Student: The target is a DUF3892 domain-containing protein, with this sequence: MAKRARIRCTNKTGRKNPHERITHVGGLNPDGTPWKRSIDQAIKDIESDEWEFYVEENGRRVDVVWATHNGHKYIKTTADDMQPDNVLSLLVECP

The starting design is an 85-residue minibinder: NNNLFKLMGAMKIMKQILIDLDAAEKDLKEAKSNKEVQKALDQHRKTIHEYVKKKSKKYGLSPKGFLKFVDKELAKLRKKYMKKQ

Co-folded model of the target and the binder:
Amino acid sequence: MAKRARIRCTNKTGRKNPHERITHVGGLNPDGTPWKRSIDQAIKDIESDEWEFYVEENGRRVDVVWATHNGHKYIKTTADDMQPDNVLSLLVECP
Amino acid sequence: NNNLFKLMGAMKIMKQILIDLDAAEKDLKEAKSNKEVQKALDQHRKTIHEYVKKKSKKYGLSPKGFLKFVDKELAKLRKKYMKKQ
Repeated sequence: MAKRARIRCTNKTGRKNPHERITHVGGLNPDGTPWKRSIDQAIKDIESDEWEFYVEENGRRVDVVWATHNGHKYIKTTADDMQPDNVLSLLVECP
Repeated sequence: NNNLFKLMGAMKIMKQILIDLDAAEKDLKEAKSNKEVQKALDQHRKTIHEYVKKKSKKYGLSPKGFLKFVDKELAKLRKKYMKKQ
């Protein structure tokens, strides 16, 4: 059974390829301490069914999923239309 | 409950297949040659097949129906995006 975690922040690079722009995701544990994971680690967590990640804005939750581009796995939200990192790139930088 | 476990597994597998097929089509829209179309299809097929086999085993499901569906959909994408010579 997967646990759910809210992504509250991301780290980004200056790379122009939207499939490679997000490098890390992060949030807060229930006890208030921060967590941060690379996208590779987050994808493994999703793939293993150990975790489900989501973003929340204005009370609306949107799931985070993985896909591939040129043989590389990346994360996106289910609400991303034309660019895969549209929603995630709007989050604040993780510490 | 074993039946619920298998149903949840099947739903997760189908969800991921549809996500991967959508990503494949977006890549094919950007491909500039038949060689690039085929390369993208091969890469997506490899990833989808590995995922389906692994998850089917985890959930006690046969992968055969899922893989047949995947290959049928990829063949439709190939036909749609390959340019005639």

Where does it sit on the target?

Tutor: Its first two helices lie across the target's strand residues D63 and V65 to H69, reaching the loop residues D49 and N70. All structures and binding changes here are computed from modelled interfaces, not measured.

Student: The first trial makes K15->R and D20->L. K15 forms a salt bridge with target D63, while D20 has no lasting partner. Is predicted binding lower or higher afterwards?

Tutor: Higher, so this becomes the current lead. R15 keeps the bridge, and L20 rests against target W66 and A67. Leucine probably suits that nonpolar patch better than a charged aspartate, though either change could contribute.

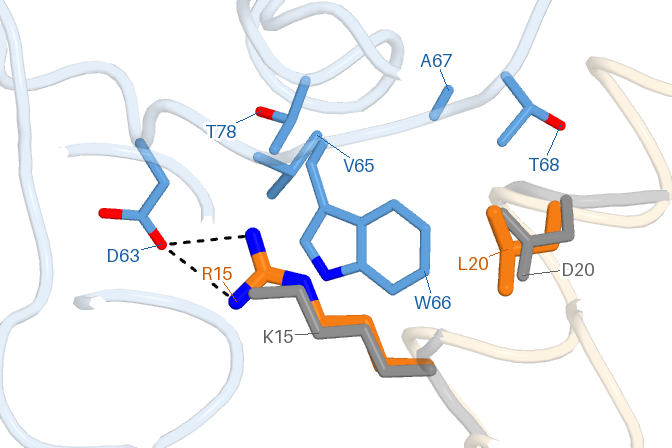
K15->R and D20->L near target D63, W66 and A67, with old side chains gray, new ones orange and target residues blue. Dashes in these pictures mark polar contacts in a single prediction; a bond that most other predictions lack is treated as absent in the text.

Student: R15 pairs with target D63, and H44 touches and hydrogen-bonds to target T68. Do R15->H and H44->W make a better binder?

Tutor: No, a far worse one is predicted, with no reliable placement. Histidine, shorter and mostly neutral, may lose the bridge, and tryptophan may crowd target T68.

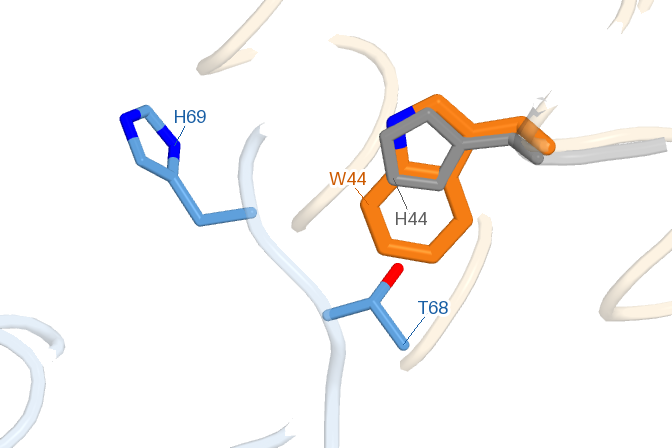
H44->W beside target T68 and H69.

Student: Next come R15->L, at target D63's partner, and Q43->H, where glutamine grazes target N70 and G71. Can this variant out-bind the current lead?

Tutor: No, it is predicted to fall far short. H43 only brushes target G71, and L15 finds no partner. Losing the charge pair is the likely cost.

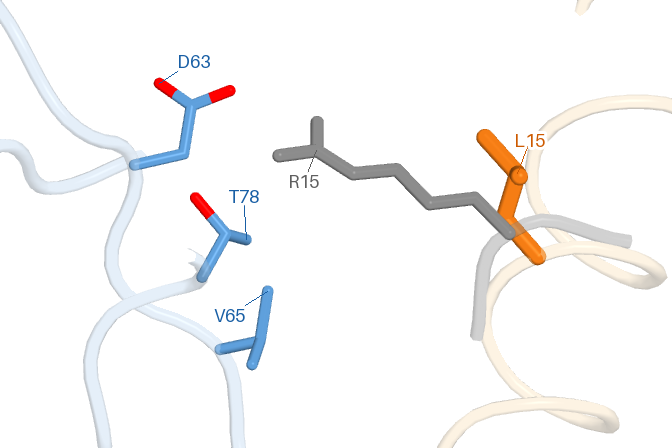
R15->L near target D63, V65 and T78.

Student: Q16 lies against target W66 and hydrogen-bonds to its backbone, while I19 rests on target V65. With Q16->K and I19->T, is binding tighter than the current lead's?

Tutor: No, it is modelled as much weaker, and the pose is uncertain. Lysine lacks glutamine's amide, and threonine offers less nonpolar surface, so both may loosen the hold on the strand.

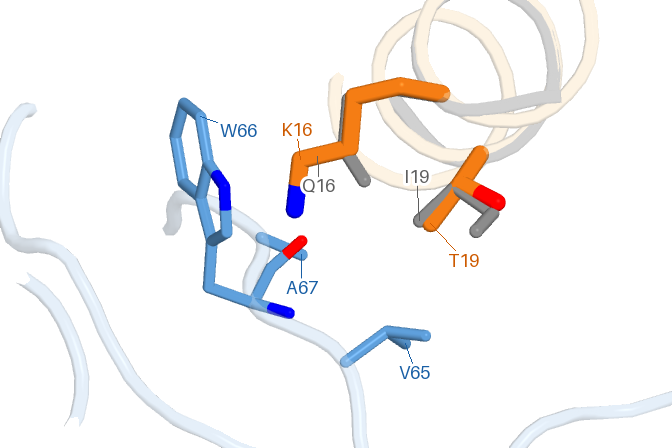
Q16->K and I19->T laid onto the earlier design's pose, near target V65, W66 and A67.

Student: Neither M14 in helix 1 nor A75 in helix 3 steadily touches the target. How do M14->L and A75->E affect the thermodynamic favourability of binding?

Tutor: It is essentially unaffected in the prediction. The new residues also stay out of contact, and the current lead stands.

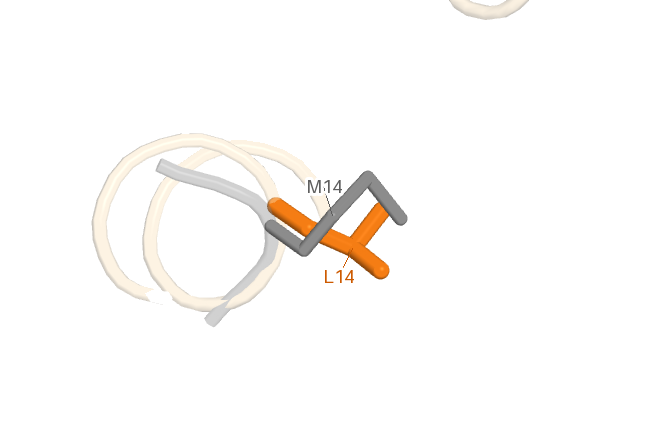
M14->L, with no target residue close enough to draw.

Student: I19 meets target V65, while K58 bonds to target S48's backbone and pairs with target D49. What's the predicted effect of I19->L and K58->H?

Tutor: Negative, and strongly so. No dependable pose emerges. Leucine's different branching may fit poorly, or histidine may forfeit the salt bridge.

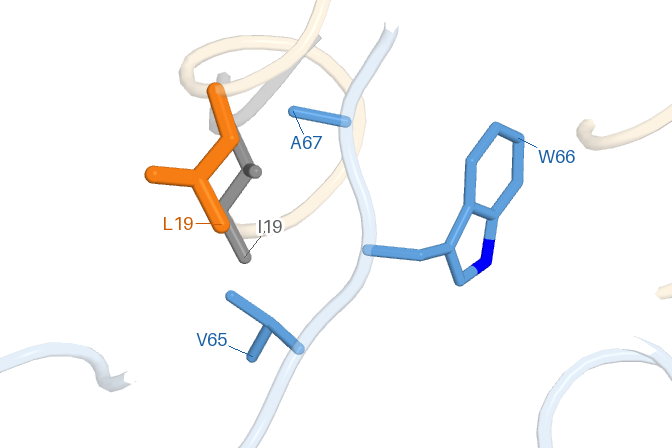
I19->L near target V65, W66 and A67.

Student: L20 covers target W66 and A67, and the binder's G65, in helix 3, has no regular contact. Is binding lower or higher after L20->Q and G65->P?

Tutor: Higher, by prediction, and both enter the current lead. Q20 still touches target W66, and binder D22 gains a salt bridge to target K76. P65 stays off the interface. Proline might stiffen the binder, but neither change can be credited alone.

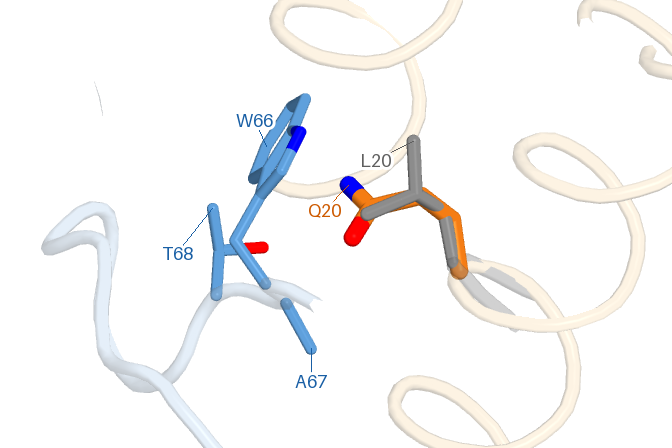
L20->Q near target W66, A67 and T68.

Student: K12 skims target D49 and E52, and D27 leans on and hydrogen-bonds to target H69. Do K12->E and D27->N make a better binder?

Tutor: No, a much worse one is expected, without a trustworthy pose. E12 may repel those target acids, and N27 gives up a charge that may suit the histidine.

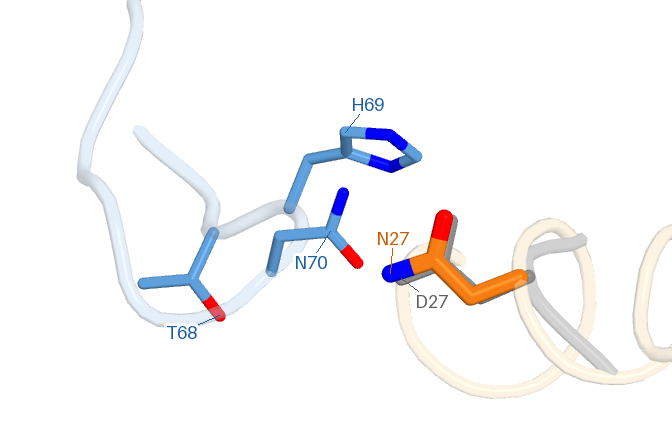
D27->N laid onto the earlier design's pose, near target T68, H69 and N70.

Student: H44 hydrogen-bonds to target T68, and Y59 to target D49. Can a variant with H44->Y and Y59->E out-bind the current lead?

Tutor: No, its computed binding falls far short. Y44 touches target T68 without the hydrogen bond, and E59 puts negative charge beside target D49. Both plausibly hurt, as may the loss of binder D22's bridge.

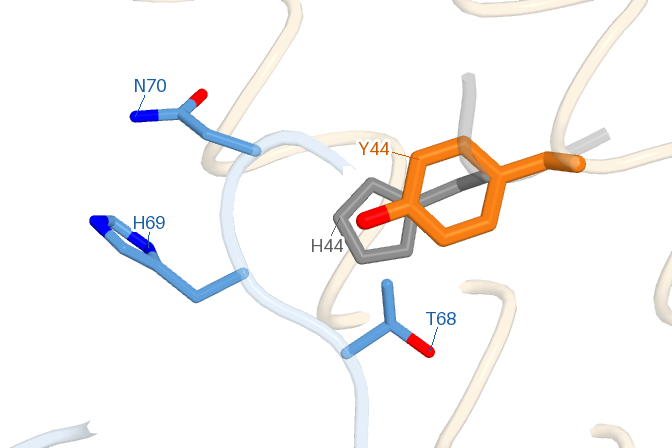
H44->Y near target T68, H69 and N70.

Student: R15 lies against and pairs with target D63, and Q20 touches target W66. Do R15->K and Q20->R give tighter binding than the current lead's?

Tutor: No, far looser in the prediction, with no settled placement. Lysine at 15 makes the bridge in the starting design, so I suspect the long, charged R20 more, though it isn't tested alone.

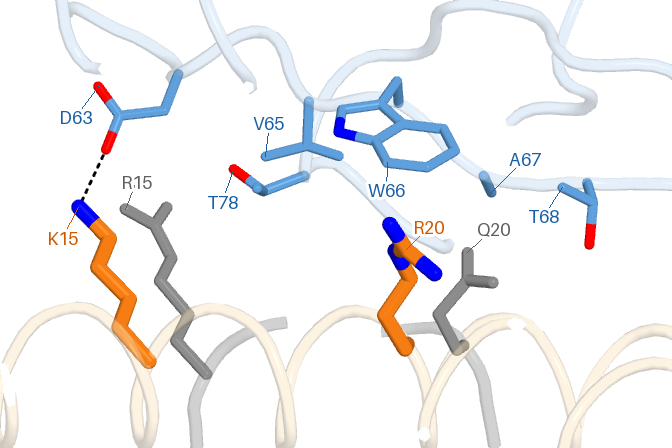
R15->K and Q20->R near target D63, W66 and A67.

Student: Q20 sits on target W66, and D27 bonds to target H69. How do Q20->L and D27->E affect the favourability of binding?

Tutor: It is predicted to go up, making this the current lead. L20 again covers target W66 and A67. E27 rests on target H69 and bonds to target N70's backbone, while binder E30 takes over the hydrogen bond to that histidine. Nonpolar cover and glutamate's longer reach may both help.

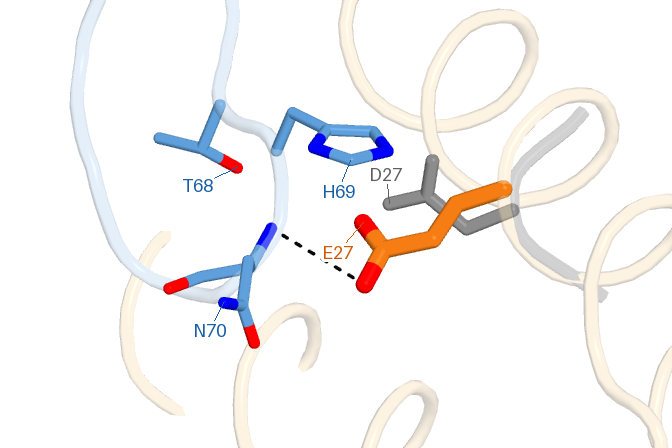
D27->E near target T68, H69 and N70.

Student: K12 only grazes target D49 and E52, whereas Y59 bonds to target D49. What's the modelled effect of K12->R and Y59->P?

Tutor: Negative. R12 hardly reaches target D49, P59 loses contact, and neighbouring K58 lets go of target S48 and D49. Proline probably distorts this part of helix 2.

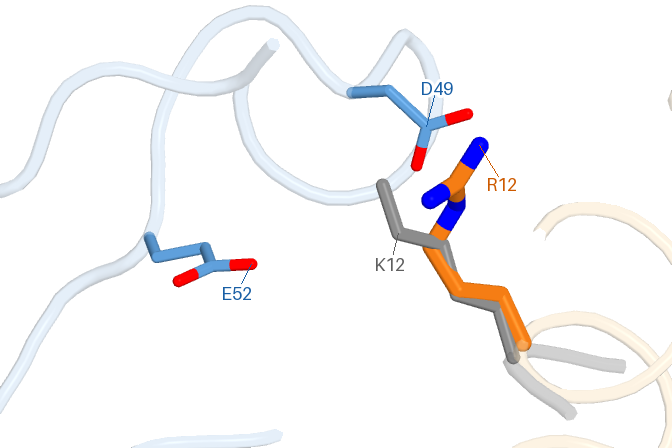
K12->R near target D49 and E52.

Student: Q43 brushes target N70 and G71, and Y59 has its bond to target D49. Is binding lower or higher after Q43->R and Y59->H?

Tutor: Much lower, as computed. R43 gains packing and a hydrogen bond with target N70, but H59 scarcely meets target D49. Losing tyrosine's bond may outweigh that gain.

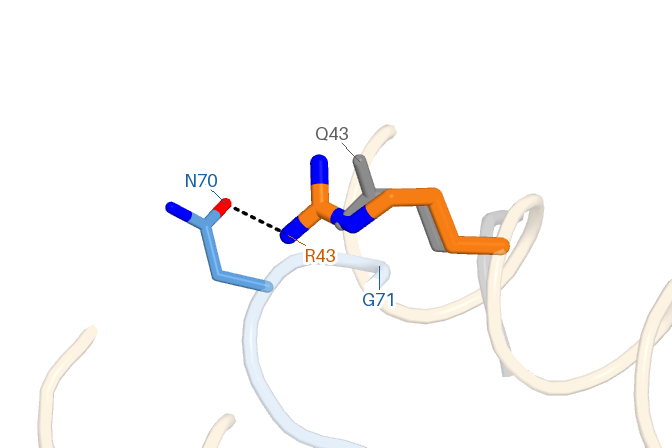
Q43->R beside target N70 and G71.

Student: A23 lightly touches target A67, T68 and Y74, and K26 sits near the similarly charged target K76. Do A23->N and K26->E make a better binder?

Tutor: No, a worse one is predicted. N23 presses on target A67 and hydrogen-bonds to the target's Y74 and T68 backbone, while E26 has no stable partner. These contacts don't explain the decline.

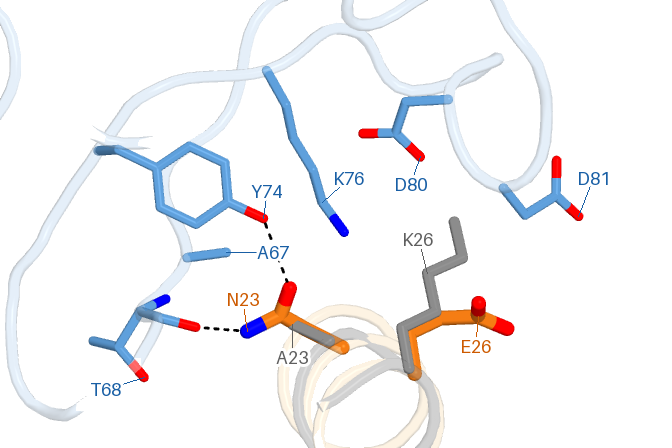
A23->N and K26->E near target A67, T68, Y74 and K76.

Student: K26 faces target K76, and E30 touches and bonds to target H69. With K26->L and E30->R, can the variant out-bind the current lead?

Tutor: No, it is expected to fall short. L26 holds no contact, and R30 merely skims target H19 and Q83. Giving up target H69 is a likely cost.

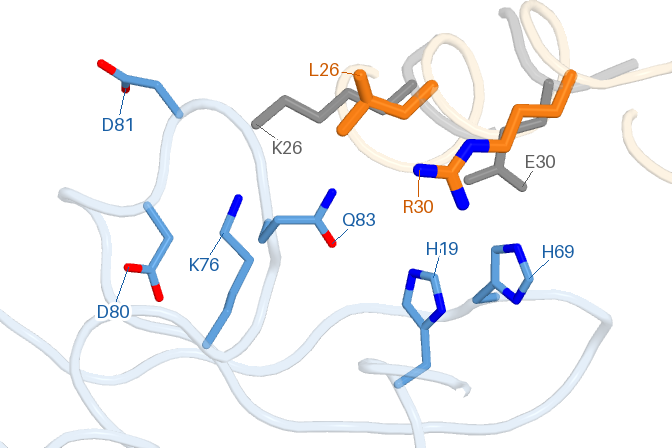
K26->L and E30->R near target H19, H69, K76 and Q83.

Student: Take K26->W, again near target K76, with Y51->V, where tyrosine lies on target W66. Does this variant bind more tightly than the current lead?

Tutor: No, about as tightly in the model, so neither change is kept. W26 meets target M82, and V51 still reaches target W66. Both could be neutral, or a gain could offset a loss.

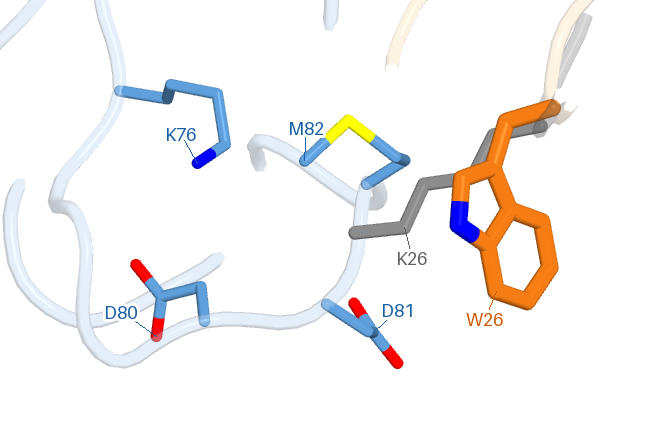
K26->W near target K76 and M82.

Student: R15 pairs with target D63, and T47 nestles against target W66 and T68. How do R15->N and T47->Y affect the favourability of binding?

Tutor: It goes down in the prediction. Y47 leaves target W66 but touches target T68, G71 and K73, bonding to the glycine's backbone. N15 has no partner, and the lost bridge probably outweighs those additions.

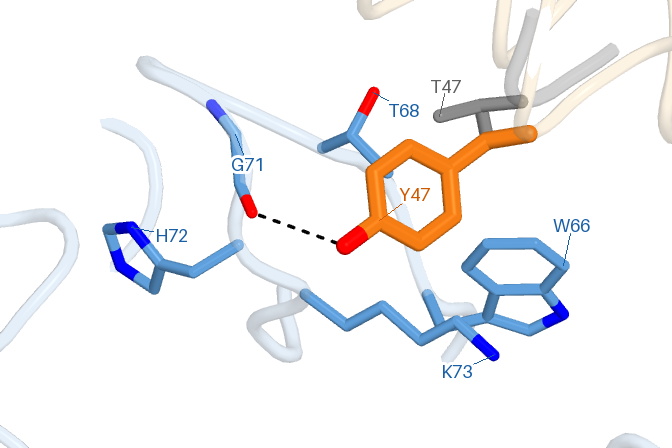
T47->Y near target W66, T68, G71 and K73.

Student: Q16 holds target W66 and its backbone, and I19 covers target V65. What's the predicted effect of Q16->Y and I19->F?

Tutor: Negative, by a wide margin. The binder can't be placed with confidence. The aromatic rings may be too bulky to fit against the strand.

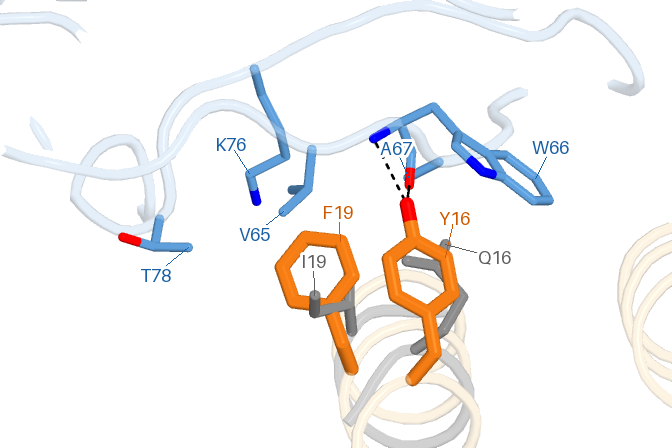
Q16->Y and I19->F near target V65, W66 and A67.

Student: Which design comes out best overall?

Tutor: The current lead, carrying K15->R, D20->L, D27->E and G65->P. It has a confidently modelled interface and is predicted to bind far better than the start: NNNLFKLMGAMKIMRQILILLDAAEKELKEAKSNKEVQKALDQHRKTIHEYVKKKSKKYGLSPKPFLKFVDKELAKLRKKYMKKQ

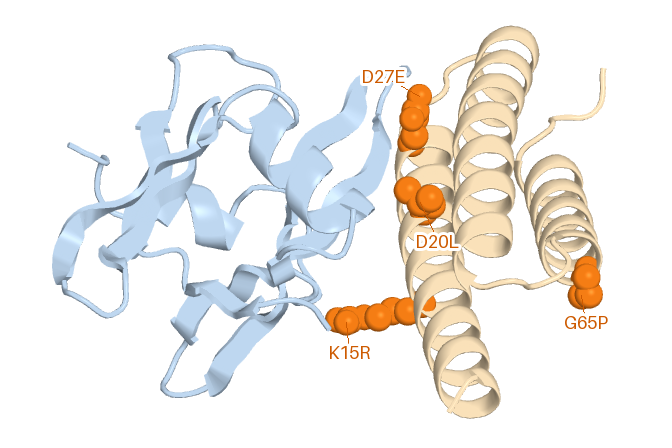
The final complex, with the target pale blue, the binder pale orange and side chains that differ from the start as orange spheres.

Student: So what does this target want from a binder?

Tutor: On helix 1, the predictions favor a positive residue at 15 for target D63, glutamine at 16 for target W66's backbone, and nonpolar I19 and L20 over target V65 to A67. Acids follow, with D22 for target K76, and E27 and E30 around target H69.

On helix 2, they favor H44 bonding to target T68, T47 and a residue with nonpolar surface at 51 against target W66, and K55, K58 and Y59 offering charge and hydrogen bonds around target D49.

Because the changes come in pairs, individual roles remain inferences. Still, the predictions favor avoiding an uncharged residue at 15, acids near target D49, bulkier rings at 16, 19 or 44, and the loss of tyrosine at 59.